# Side-chain requirements for a minibinder to a TubC docking domain

A protein surface that mixes exposed hydrophobic side chains with carboxylates poses a double problem: a binder must cover the nonpolar groups without stranding the charges away from water or a partner. The site considered here, on the TubC N-terminal docking domain-containing protein from Methylobacter, is such a surface.

Target sequence: MSALLRIEKAGFKVYLDGDNLGISPAKDLTQPQREFLKSHKAEIITELSTYQKIINWLASIGEEDQLIINETIDCCKADPDTLSYFSQRADGITRPH

Starting minibinder, 63 residues: MSEEDRRLLELIREGYRKAQEVAEELRDEDEEKTRRAVARVYLRMIASGGEGDVEAIIREARQ

Predicted structure:
Amino acid sequence: MSALLRIEKAGFKVYLDGDNLGISPAKDLTQPQREFLKSHKAEIITELSTYQKIINWLASIGEEDQLIINETIDCCKADPDTLSYFSQRADGITRPH
Amino acid sequence: MSEEDRRLLELIREGYRKAQEVAEELRDEDEEKTRRAVARVYLRMIASGGEGDVEAIIREARQ
Repeated sequence: MSALLRIEKAGFKVYLDGDNLGISPAKDLTQPQREFLKSHKAEIITELSTYQKIINWLASIGEEDQLIINETIDCCKADPDTLSYFSQRADGITRPH
Repeated sequence: MSEEDRRLLELIREGYRKAQEVAEELRDEDEEKTRRAVARVYLRMIASGGEGDVEAIIREARQ
């Protein structure tokens, strides 16, 4: 289970806040959870950035239905092949020639 | 919207509908296996135009 999924399964929402991580609800984080986030910060930022690229790609082809977007991201989290497919599409579509 | 984008969008929407059907069929199975199977069906619908092995994916998830 990836670092992002472990903290999400513990009941927190994690999001990008500029170059840093935002956590909600931050007041409920235990000290071990704070240390986990600190030690895995770069990995979690990379994971969130990948999902944001996929979301941006979906919007670029005309898909803005939040339910479909959420399902796409959930599928990427559940299956590495699905994540690979959408990551490659997002990288290829967003690169001008 | 290009023709390629429109076609891909249609496949994504069909994949979403099929993924929800599969999730309903597998609702009594192990949660992680169900999510993996749903994702595989979703990918199959989009990448392969819905051809082939969706039933095999469902059958594997039920094992």

All structures and binding outcomes here are computed predictions, and none comes from an experiment. Each mutant is made from, and compared with, the baseline, meaning the best design so far. Residues belong to the binder unless assigned to the target.

## Helix 2 and its neighbours on the target

V41A/Y42F changes adjacent residues of helix 2. V41 has no persistent target contact, while Y42 hydrogen-bonds to target T72 and lies against target T72, C75 and F86. The result is a large predicted loss. No reliable bound arrangement emerges. Shortening V41 may loosen the binder's own packing, but that cannot be separated here from removing the hydroxyl.

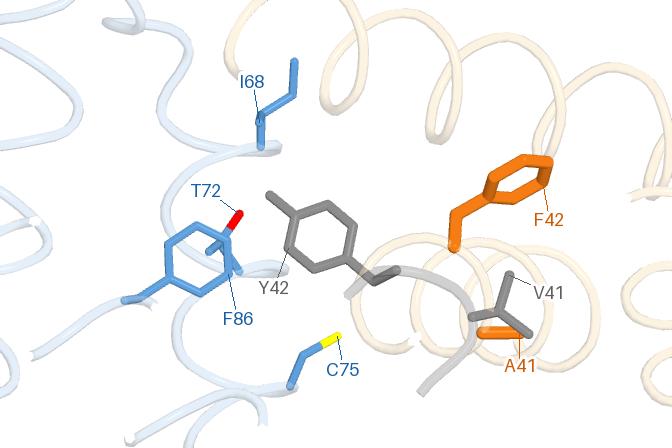
V41A/Y42F near target I68, T72, C75 and F86, with old side chains gray, new ones orange and target residues blue. These views use one predicted model apiece and draw its polar contacts as dashes; the discussion ignores those that don't recur across predictions.

R35Y/R36T replaces two arginines, of which R35 forms a salt bridge with target E71 and R36 with target D79. Predicted binding is much weaker, and the binder's placement becomes uncertain. Removing both positive charges plausibly leaves this acidic stretch without suitable partners.

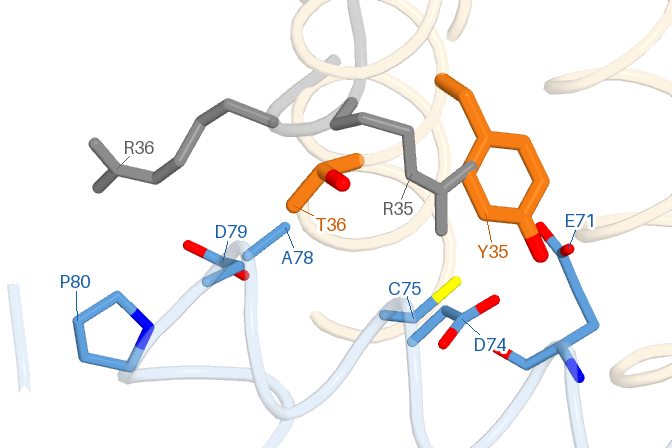
R35Y/R36T overlaid on the baseline pose, near target E71, D74, A78 and D79.

D5V/V38Y spans both helices. D5, in helix 1, rests against target I61, and V38, in helix 2, grazes target E71 and C75. The pair is computed to be strongly unfavorable. With no dependable complex to inspect, crowding by the tyrosine and loss of the aspartate both remain possible causes.

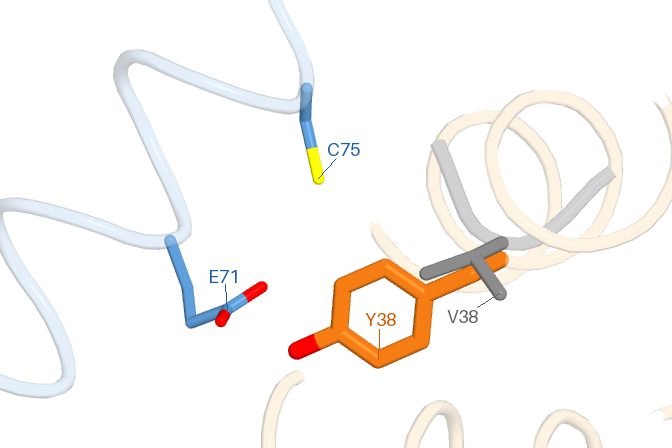
V38Y beside target E71 and C75.

V38F/L43Q puts a phenyl ring at the same lightly engaged position and replaces a helix 2 leucine that contacts target D81, T82 and Y85. The modelled interface deteriorates. F38 now presses on target E71 and C75, Q43 keeps target T82 and Y85, and A47 also reaches that tyrosine. However, Y16 loses target L67, and R36 loses its packing and salt bridge with target D79. The ring may shift the helix, and polar glutamine may cover the aromatic surface less well.

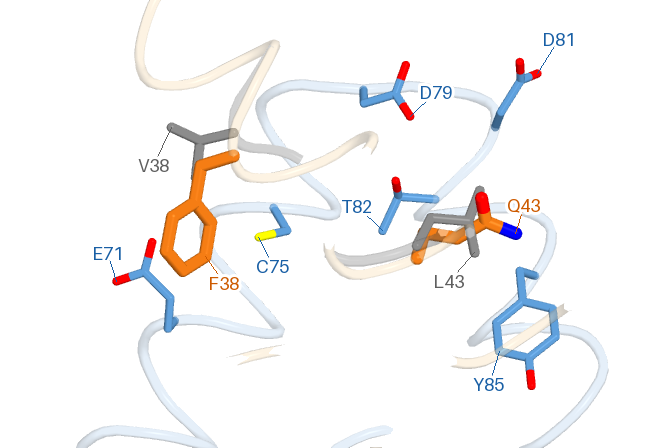
V38F/L43Q with target E71, C75, D81, T82 and Y85.

## Helix 1 and the adjoining face of helix 2

L9M/R13E alters helix 1 where it meets a target loop: L9 lies against target G62 and E63, and R13 forms a salt bridge with that glutamate. The predicted effect is strongly negative. The binding geometry is unresolved, but repulsion between E13 and target E63 is a likely contributor.

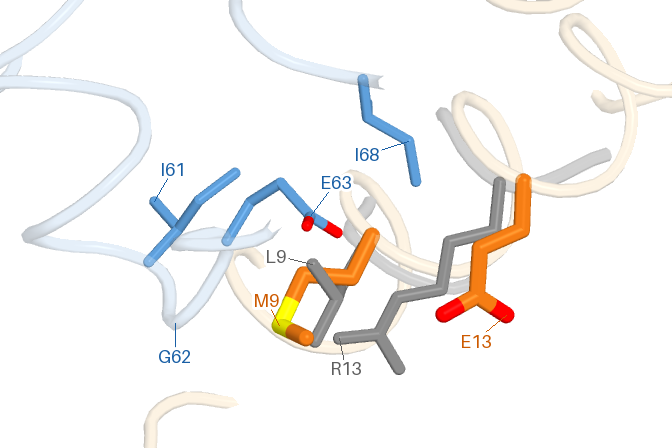
L9M/R13E overlaid on the baseline pose, near target G62, E63 and I68.

L8A/Y42E replaces the helix 1 leucine that contacts target W57 and I61, along with the tyrosine over target T72, C75 and F86. A large predicted loss follows, with no well-defined complex. Both changes remove nonpolar surface, and glutamate would probably be costly to bury.

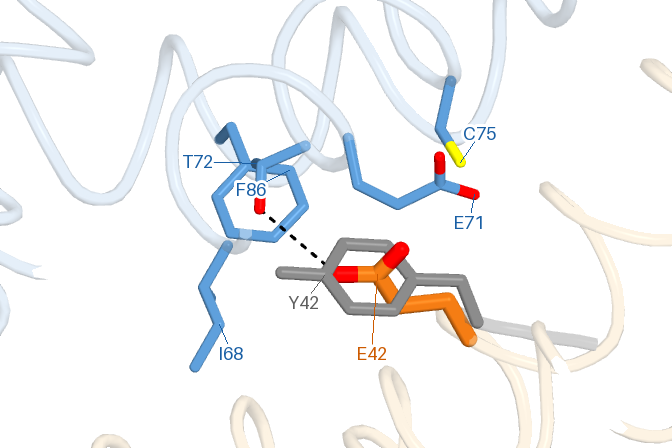
Y42E among target E71, T72, C75 and F86.

## Helix 2 from target E71 to F86

In A39R/I46V, the original alanine sits against target C75 and D79 and has a backbone hydrogen bond to target T82, while I46 covers target Y85 and F86. Predicted binding is far weaker. The mutant cannot be placed with confidence. Arginine may be too large for so close an approach, and valine offers the aromatic rings less surface.

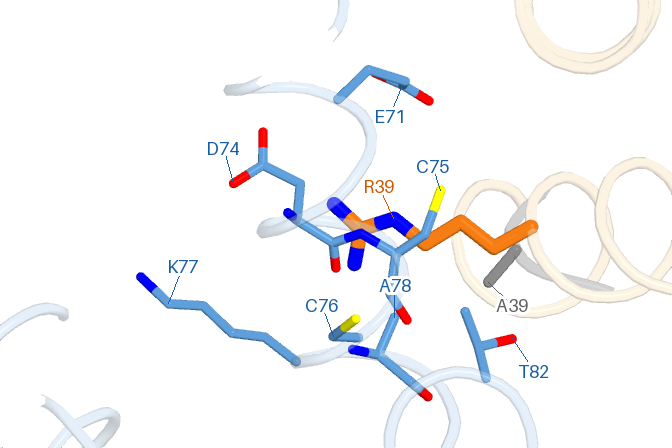
A39R overlaid on the baseline pose, near target C75, A78 and T82.

R35P/V38I replaces the salt-bridge partner of target E71 and enlarges the valine that skims target E71 and C75. This combination is computed to be highly unfavorable, and it yields no trustworthy pose. Proline removes the charge and, lacking a backbone amide hydrogen, may disrupt helix 2. Extra bulk at position 38 could add to the cost.

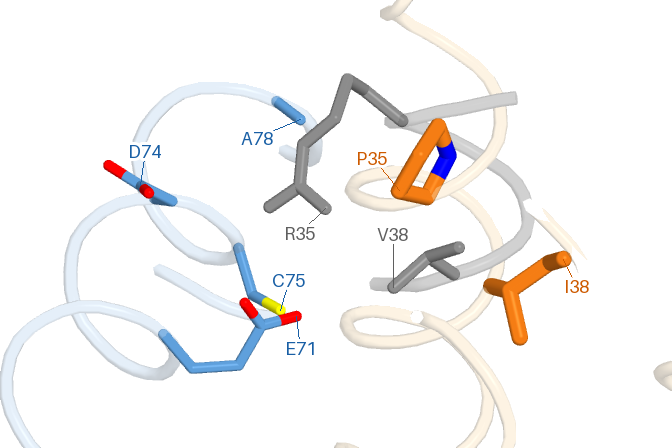
R35P/V38I overlaid on the baseline pose, near target E71, D74, C75 and A78.

E4Q/I46M neutralizes a helix 1 residue with no lasting target contact and replaces the isoleucine on target Y85 and F86. The predicted effect is negative. Q4 brushes target R89, and M46 keeps both rings while adding a backbone hydrogen bond to target Y85. Meanwhile, packing is lost between L8 and target I61 and between R36 and target D79, suggesting that the local additions come at the expense of fit elsewhere.

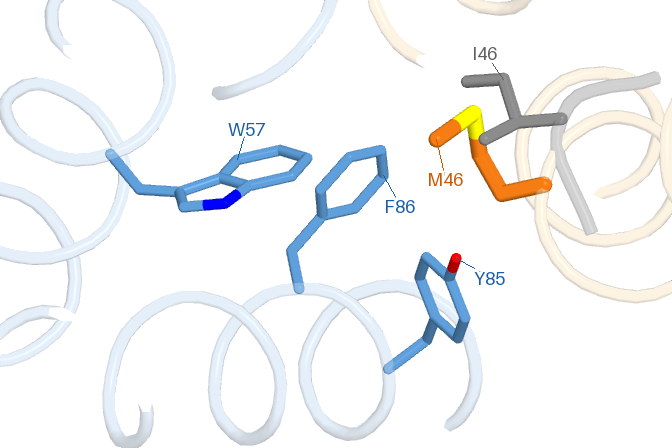
I46M with target W57, Y85 and F86.

Y42F/M45I removes the hydroxyl that bonds to target T72 and changes a helix 2 methionine that makes no regular target contact. The outcome is a predicted gain, and this mutant becomes the baseline. F42 still lies on target T72, C75 and F86, I45 stays out of the interface, and R36 loses its packing on target D79. These contacts do not explain the gain. They do suggest that the hydrogen bond is dispensable, which casts suspicion on V41A in the first mutant.

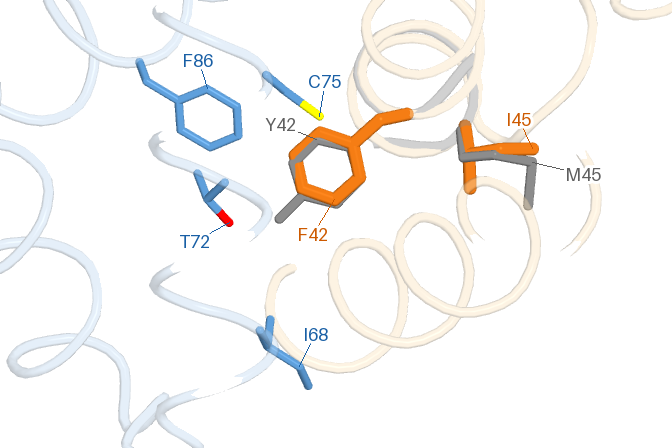
Y42F/M45I with target I68, T72, C75 and F86.

## The patch at target W57 and I61, and the second helix

L8I/R35Y changes the leucine on target W57 and I61 and the arginine that pairs with target E71 and now also touches target D74. The modelled interface deteriorates sharply. I8 retains only target W57, and Y35 scarcely reaches target A78. Every replacement of R35 has accompanied a large predicted loss, which implicates its salt bridge, although it never changes alone.

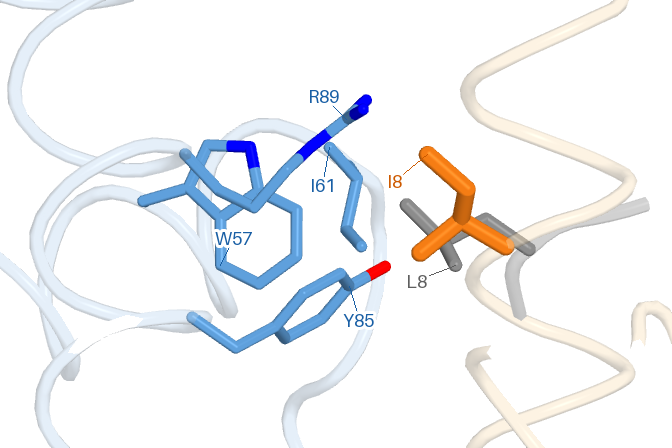
L8I near target W57, I61, Y85 and R89.

M1P/R44E alters the N-terminal residue, in glancing contact with target I61, and reverses a helix 2 charge that has no stable target partner. Predicted binding is stronger, so both changes join the baseline. P1 still only grazes target I61 and E44 remains unengaged, while R36 recovers its packing on target D79. Any benefit is probably indirect, perhaps arising within the binder's fold.

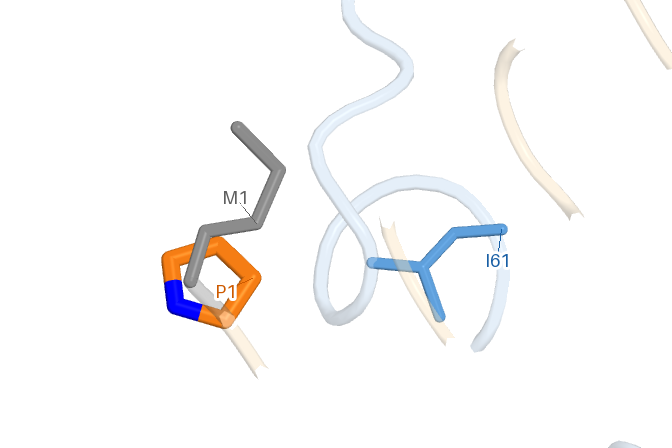
M1P beside target I61.

I12M/A39W replaces the helix 1 isoleucine on target W57 and the alanine against target C75. This brings a large predicted loss. M12 moves to target L58 and I68, and W39 contacts target C75 and A78. P1 settles on target I61, D5 pairs with target R89 and F42 meets target E71, but L8, R36 and F42 lose their packing on target I61, D79 and F86, respectively. As with arginine, bulk at position 39 may force the helices out of their preferred seating.

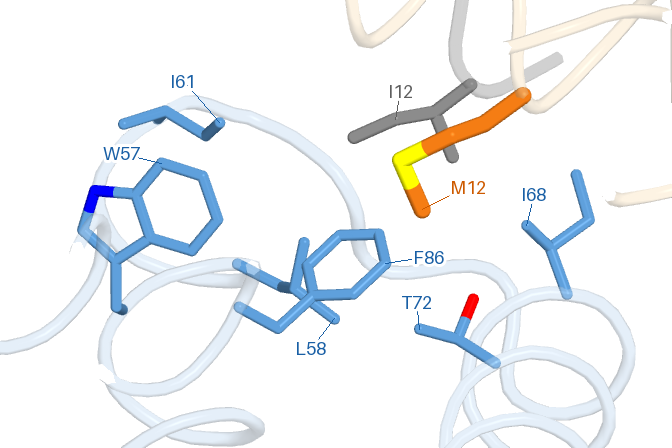
I12M among target W57, L58, I61 and I68.

D5Y/F42H changes the aspartate on target I61 and the ring over target T72, C75 and F86. The pair is computed to be very unfavorable, leaving the bound orientation in doubt. Histidine is smaller and more polar than phenylalanine and may suit this patch poorly, though tyrosine at position 5 could also be responsible.

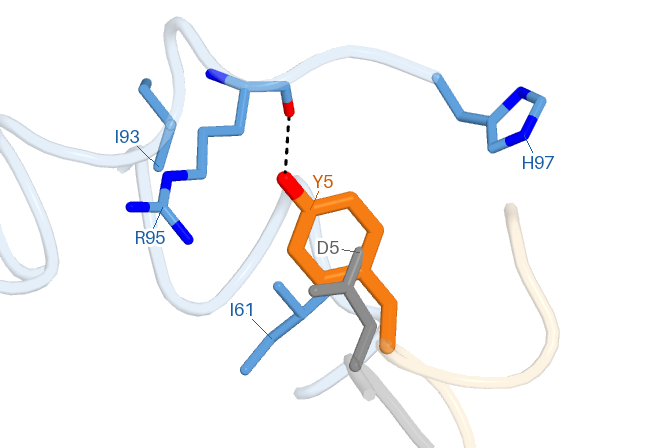
D5Y near target I61, I93, R95 and H97.

## Around target E71 and E63

T34V/V38A changes two helix 2 residues: T34 has no consistent target contact, and V38 only skims target E71 and C75. The modelled interface improves, and both changes are carried forward. Neither new residue steadily engages the target, and Y16 loses target L67, so the contacts offer no explanation. Alanine may favor the helix or relieve crowding, consistent with the predicted losses in all mutants with a larger residue at position 38.

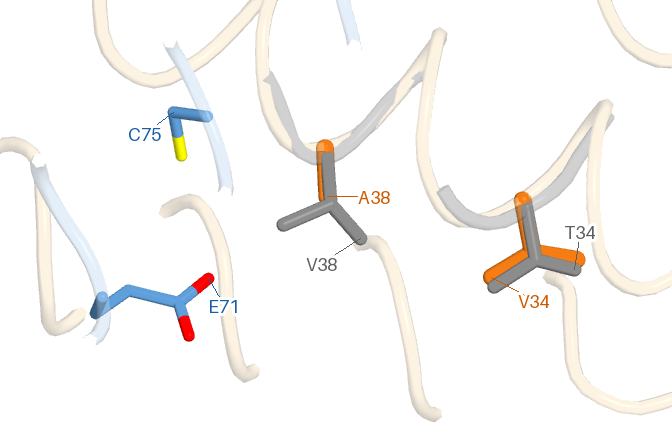
T34V/V38A with target E71 and C75.

D5F/R13N replaces the aspartate against target I61 and the arginine that bridges to target E63 and leans on target I68. Predicted binding is much weaker, and no convincing complex forms in the model. Asparagine cannot preserve the salt bridge, a plausible cause, but every bulky or nonpolar replacement of D5 has also accompanied a large predicted loss.

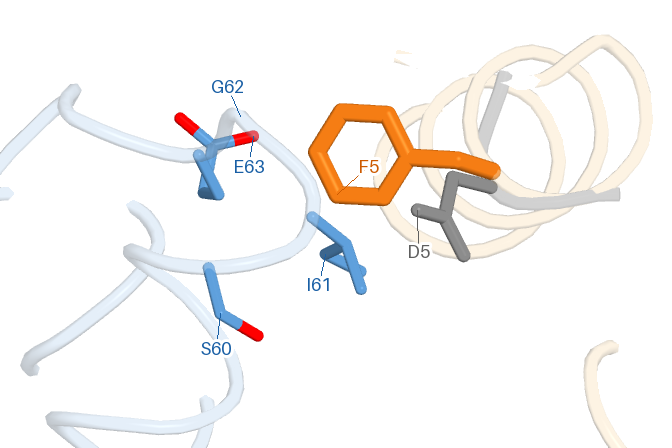
D5F overlaid on the baseline pose, near target S60, I61, G62 and E63.

## The interface as a whole

The best design carries M1P/T34V/V38A/Y42F/R44E/M45I. Its predicted binding is far stronger than that of the starting design, and its interface is modelled with confidence.

Final sequence: PSEEDRRLLELIREGYRKAQEVAEELRDEDEEKVRRAAARVFLEIIASGGEGDVEAIIREARQ

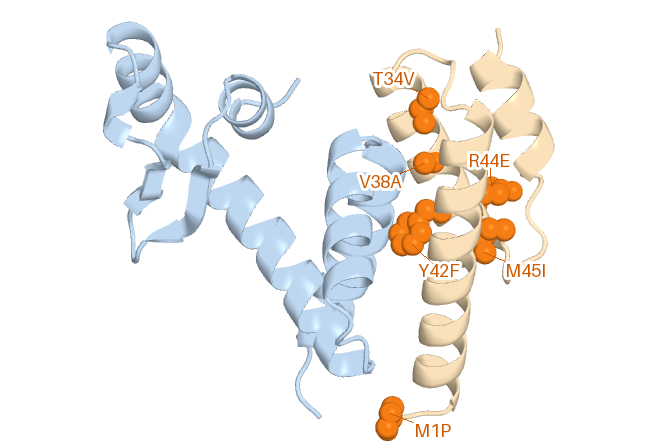
The final complex, with the target pale blue, the binder pale orange and side chains that differ from the start as orange spheres.

The predictions favor a hydrophobic face on each helix. On helix 1, aliphatic L8 and I12 cover target W57, L9 meets the target loop at G62 and E63, and aromatic Y16 lies on target I68 and E71. On helix 2, a phenyl ring at position 42 covers target T72, C75 and F86, while aliphatic L43 and I46 meet target Y85.

Around these residues, the predictions favor complementary charge: R13 for target E63, R36 for target D79 and, in the final model, E32 for target K9. They also support retaining D5 beside target I61, and retaining R35, although its earlier bridge to target E71 is not among the final contacts.

Alanine is favored at positions 38 and 39. Bulk there, proline at position 35, glutamate or histidine at position 42, and removal of the interface arginines are all changes to avoid. Because the changes come in pairs, these preferences remain inferences, but the predicted gains consistently preserve the main hydrophobic and charged contacts while adjusting the residues around them.